The target was a CdiI immunity protein domain-containing protein from Oceanospirillum.

Target sequence: MMYADLIDEVDFKELLISFGAPVSASNNLKECQQLVSDWLKTSPDMRKSVADGFNALEDSGNTLLPEIHDFIRDVLAESH

Starting nanobody, numbered sequentially along the chain: QVQLVESGGGLVQAGGSLRLSCAASGRTFDIHRMGWFRQAPGKERDIVAAILWSDDSTYYADSVKGRFTISRDNAKNTVYLQMNSLKPEDTAVYYCNAITISRGGGSLSVSWGQGTQVTVSS

All structures and binding outcomes here were computed, and none was measured.

## Mutant 1: R27→V and R33→I

The binder's R27, in CDR1, had no steady contact with the target. R33, in the same loop, lay against the target's F19 and hydrogen-bonded to S49 and the backbone of S18.

The pair gave a predicted loss and was dropped. No reliable bound structure emerged. Isoleucine cannot make arginine's side-chain hydrogen bonds, a plausible cause, although R27→V may have contributed.

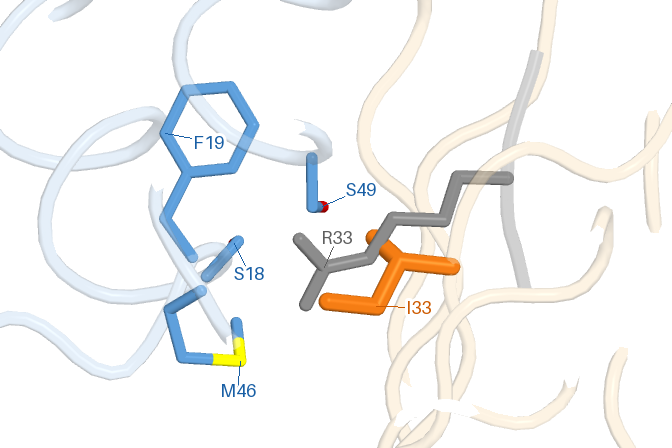
R33→I near the target's S18, F19 and S49, with the old side chain gray, the new one orange and target residues blue. Only one of the repeated predictions is pictured each time, with dashes for its possible hydrogen bonds; the text counts only contacts that most of the models share.

## Mutant 2: Y59→R

Y59, in the binder's CDR2, rested against the target's D45 and M46.

The mutant came out behind in the prediction and was set aside. Its placement on the target was uncertain. Arginine might have paired with D45, but a flat aromatic ring probably made a better partner for the nonpolar M46.

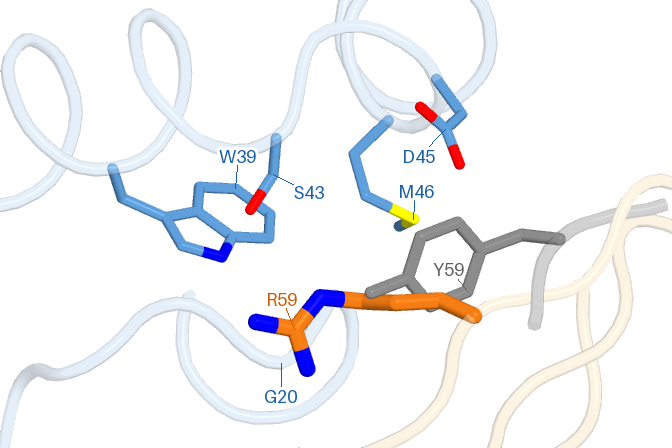
Y59→R beside the target's D45 and M46.

## Mutant 3: L52→G

The binder's L52, also in CDR2, leaned on the target's D52.

Predicted binding was weaker, and leucine stayed. The model could not settle on a complex. Glycine has no side chain, so it may have left a gap and loosened the loop.

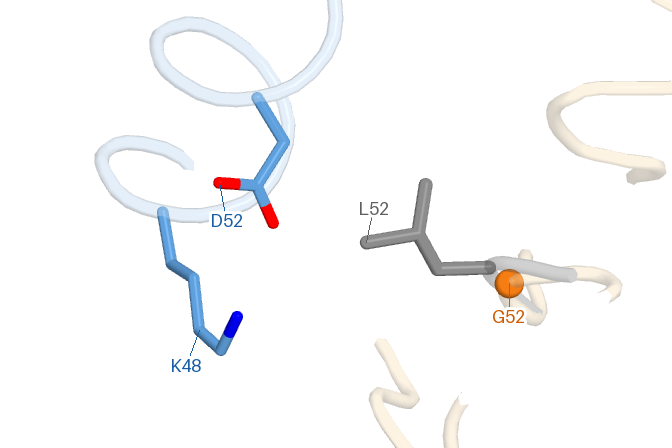
L52→G near the target's K48 and D52, with the mutant laid onto the earlier design's pose.

## Mutant 4: L52→R and G106→L

This mutant replaced the same leucine beside the target's D52, along with G106 in CDR3, which grazed the target's D5, S60 and N62.

It was a poorer predicted binder and was discarded. Again the bound arrangement was unclear. Together with the glycine result, this suggested that leucine's compact bulk suited position 52, though G106→L could also have crowded or stiffened CDR3.

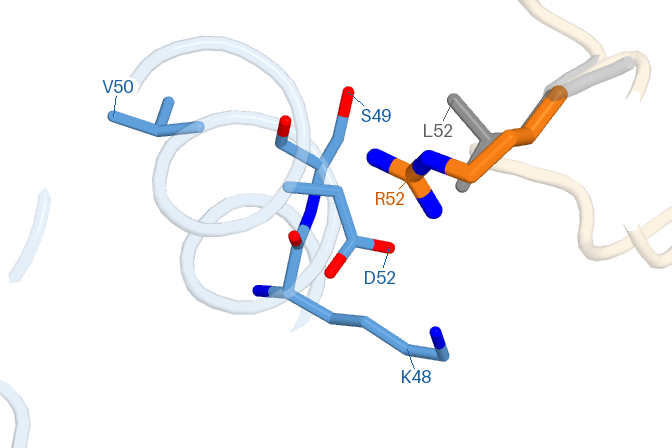
L52→R near the target's K48, S49 and D52, with the mutant laid onto the earlier design's pose.

## Mutant 5: S57→T

The binder's S57, in CDR2, only brushed the target's K48.

The mutation was predicted to be harmless but offered no advantage, so it was not kept. Threonine touched K48 just as lightly, while the binder's V110 picked up the target's S18. An extra methyl group apparently mattered little at so loose a contact.

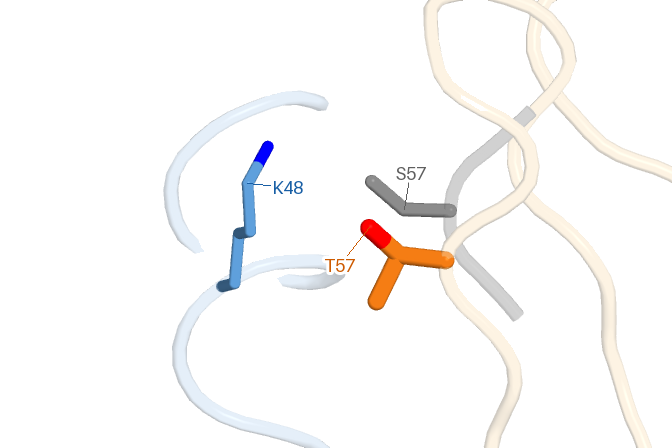
S57→T beside the target's K48.

## Mutant 6: R33→H and G104→Y

Histidine replaced the arginine that engaged the target's S18, F19 and S49. Tyrosine replaced G104, a CDR3 residue in glancing contact with the target's S60.

The mutant came out about level in the prediction and was not adopted. H33 kept the F19 contact without the hydrogen bonds, and Y104 found no steady partner. The binder's I101 left the target's L57, and G105 lost its backbone hydrogen bond to S60. The contacts did not explain why these losses were tolerated.

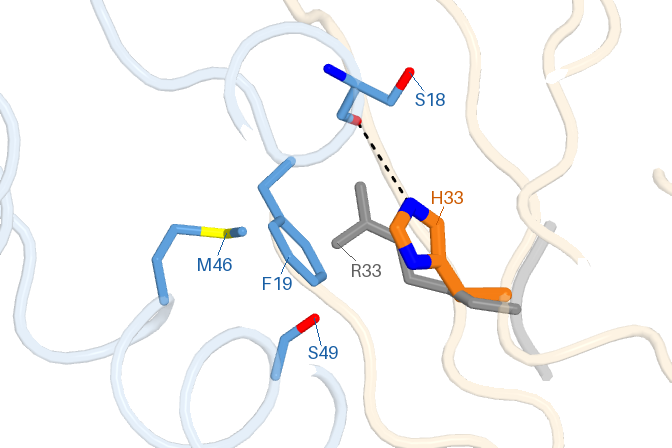
R33→H near the target's S18, F19 and S49.

## Mutant 7: H32→W

H32, in the binder's CDR1, sat against D52 and G53 on a target helix.

Predicted binding was essentially unchanged, and histidine remained. Tryptophan kept those contacts and reached the target's F19, while the binder's L108 and V110 touched more of the target. However, the binder's I101 left A56 and L57, and its K65 lost a salt bridge to D45. Gains and losses may have cancelled.

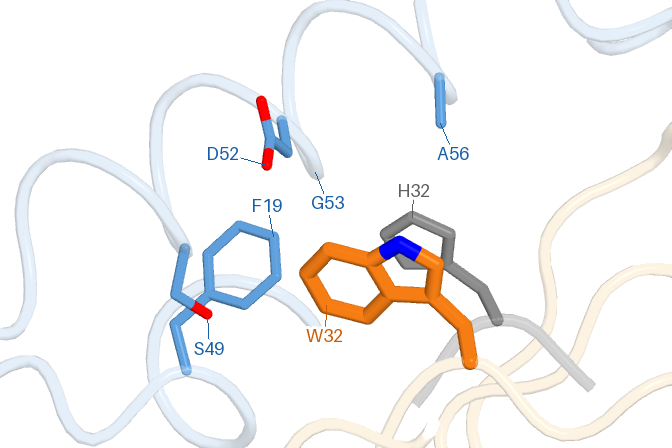
H32→W among the target's F19, D52, G53 and A56.

## Mutant 8: R33→G

This single mutation removed the binder side chain that met the target's S18, F19 and S49.

The predicted loss was large, and the mutation was rejected. No dependable complex was found. Unlike histidine, glycine left nothing to cover F19, and it may also have made CDR1 too flexible.

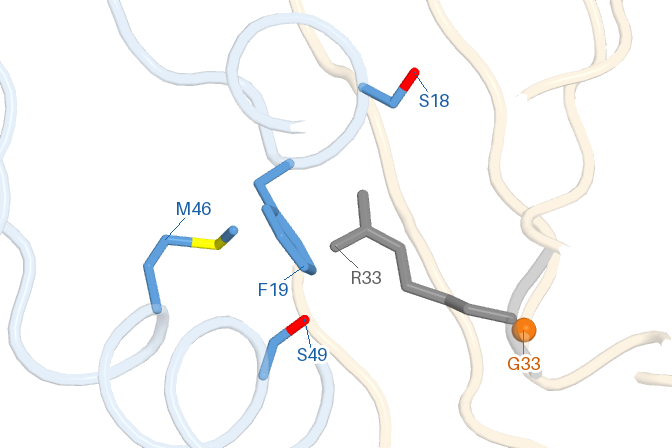
R33→G near the target's S18, F19 and S49, with the mutant laid onto the earlier design's pose.

## Mutant 9: H32→N

The histidine lying against the target's D52 and G53 became asparagine, a smaller polar residue.

The mutant came out far ahead in the prediction and became the working design. N32 itself only skimmed the target's D52, G53 and A56, but other binder residues took up new interactions. R33 formed a salt bridge with D52 and a hydrogen bond to the backbone of S49, giving up its bond to S18. S54 also hydrogen-bonded to D52, while G105 lost its bond to S60.

The smaller side chain probably let these neighbours gather around the target's aspartate. A mutation can thus matter through contacts that other residues make.

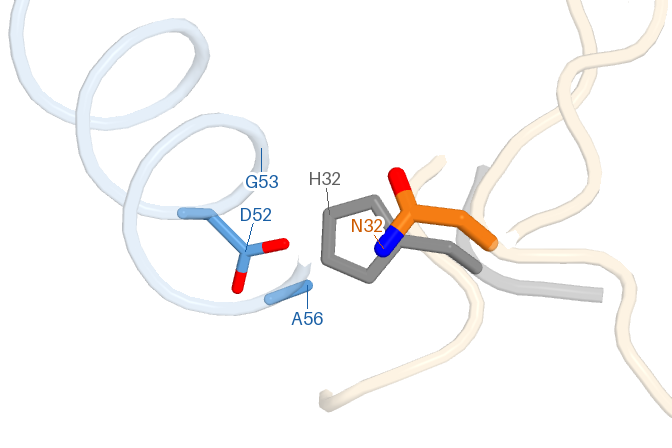
H32→N beside the target's D52, G53 and A56.

## Mutant 10: G105→K and L108→Y

Both positions lay in CDR3. In the working design, G105 lightly touched the target's Y3, A4, D5, S60 and N62, and L108 nestled against I7, D11 and L15.

The combination was predicted to be harmful and was dropped. K105 made a backbone hydrogen bond with the target's S60, and Y108 kept leucine's contacts while hydrogen-bonding to D11. The binder's S102, however, lost its backbone bond to N62. The larger side chains may have shifted the loop at a cost that the new bonds did not repay.

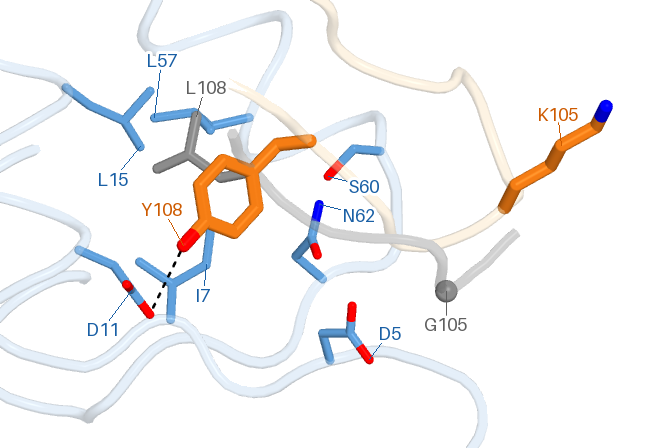
G105→K and L108→Y near the target's I7, D11, L15, S60 and N62.

## Mutant 11: S107→R and V110→S

In the binder's CDR3, S107 made a backbone hydrogen bond to the target's N62, and V110 rested on E14.

Predicted binding was stronger, and both mutations joined N32 in the working design. S110 stayed against the target's E14 and added a hydrogen bond, whereas R107 merely grazed I7 and N62. The binder's L108 gained contact with L57, but its Y59, N97 and I99 let go of D45, S18 and F19, respectively.

A hydroxyl plausibly suited the glutamate better than valine's hydrocarbon did, and arginine may have complemented this acidic target from a distance. Neither mutation was tested alone, so the credit could not be divided.

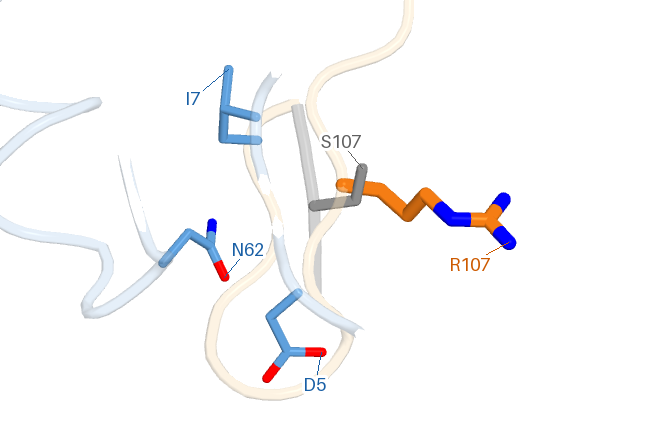
S107→R near the target's D5, I7 and N62.

## Mutant 12: L108→Y

The binder's L108 now lay against the target's D11, L15 and L57, and this time it was changed alone.

The result was a much poorer predicted binder, so leucine was retained. The mutant could not be placed reliably. Both mutants carrying Y108 had fallen behind, suggesting that this largely nonpolar patch preferred leucine to a bigger, rigid ring, even one able to hydrogen-bond.

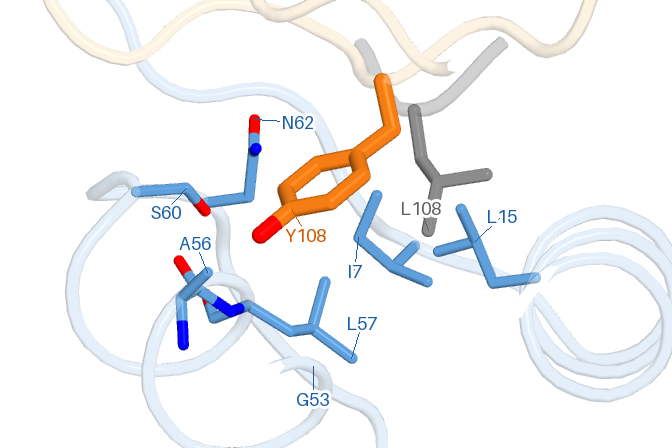
L108→Y near the target's I7, L15 and L57.

## Mutant 13: R33→W and I99→L

The binder's R33 covered the target's F19, hydrogen-bonded to S49 and formed a salt bridge with D52. I99, in CDR3, contacted the target's L15 and S18.

This pair produced a large predicted loss and was rejected. The complex was left unresolved. Tryptophan could not supply the salt bridge, and leucine's different branching may have fitted less well, but their effects were not separable.

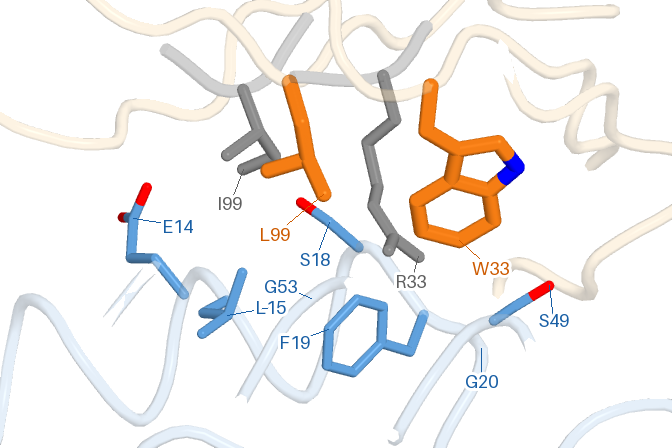
R33→W and I99→L near the target's L15, S18, F19 and S49.

## Mutant 14: S57→T and S110→T

Each of these binder serines now made a hydrogen bond, S57 to the target's K48 and S110 to E14.

The mutant fell far behind in the prediction, and both serines stayed. The threonines touched the target only lightly and made neither bond. The binder's R33 and S54 lost their links to D52, L108 left L57, and the binder's D62 came close to the like-charged D45. New contacts from the binder's F37 and N97 did not compensate.

The added methyl groups may have nudged the whole interface. S57→T had been neutral earlier, but serine had no hydrogen bond to lose then, so either mutation could have been responsible.

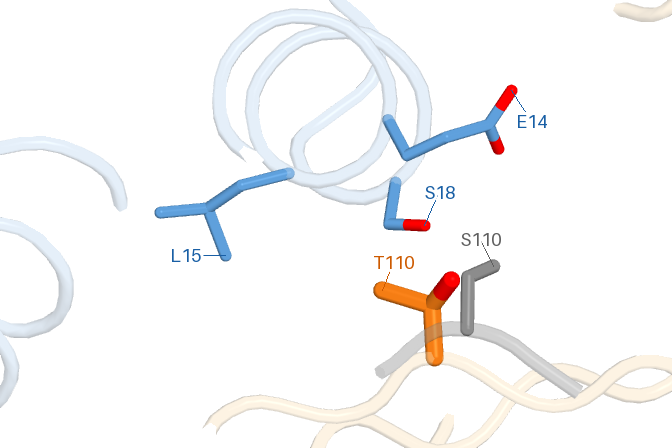
S110→T beside the target's E14, L15 and S18.

## Mutant 15: S54→N and S110→Y

The binder's S54, in CDR2, hydrogen-bonded to the target's D52, as S110 did to E14.

Predicted binding was far weaker, and the pair was discarded. No trustworthy bound structure was obtained. Both replacements can donate hydrogen bonds, but one or both may have been too long for serine's close approach to a carboxylate.

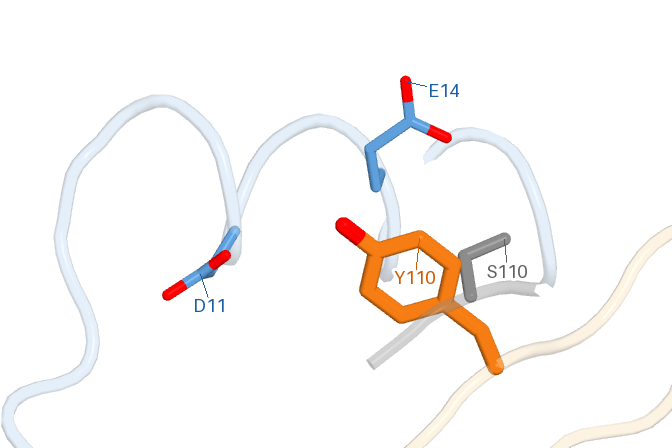
S110→Y near the target's D11 and E14.

## Mutant 16: R33→Q

Uncharged glutamine replaced the binder arginine that joined the target's F19, S49 and D52.

The mutation was predicted to be very harmful and was not kept. Q33 retained the F19 contact and a hydrogen bond to S49, but lost the bond to that residue's backbone and the salt bridge to D52. The binder's S57 and S102 also lost hydrogen bonds, and some packing shifted. Histidine had been tolerated before the salt bridge existed, so the positive charge had probably become important once N32 was in place.

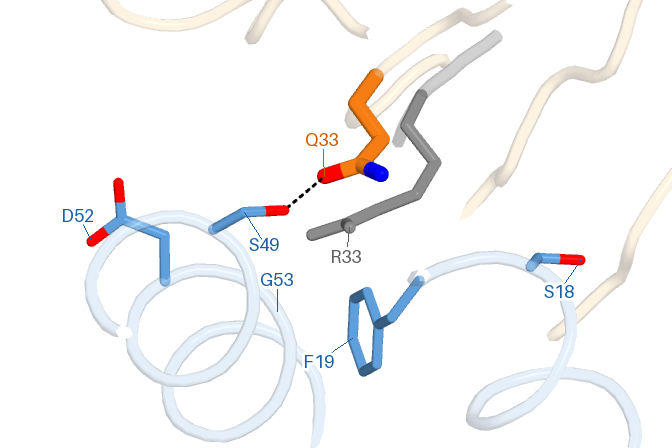
R33→Q near the target's F19, S49 and D52.

## The final design and the target's preferences

The best design was mutant 11, carrying H32→N, S107→R and V110→S. It was a far better predicted binder than the starting nanobody, with a confidently modelled interface.

Final sequence: QVQLVESGGGLVQAGGSLRLSCAASGRTFDINRMGWFRQAPGKERDIVAAILWSDDSTYYADSVKGRFTISRDNAKNTVYLQMNSLKPEDTAVYYCNAITISRGGGRLSSSWGQGTQVTVSS

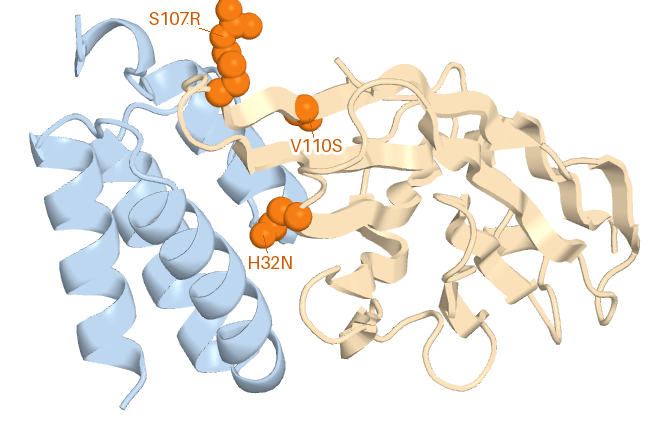
The final complex, with the target pale blue, the binder pale orange and side chains that differ from the start as orange spheres.

The predictions favored a polar network around the target's D52, supplied by arginine at binder position 33 and serine at 54, with a small asparagine at 32. They also favored leucine at 52 and tyrosine at 59, the latter against the target's M46. Nearby, the binder's D55 and S57 engaged the target's K48, and its K65 paired with D45.

In CDR3, the modelled interface relied on aliphatic side chains at 99, 101 and 108 to cover the target's L15, A56 and L57. Serine at 110, bonded to the target's E14, was favored in combination with arginine at 107.

The predictions argued against removing the side chain at 33 or 52, losing the charge at 33 once it paired with D52, and placing arginine at 59 or tyrosine at 108. Enlarging the serines that hydrogen-bonded to the target was also disfavored, although that evidence came only from paired mutations.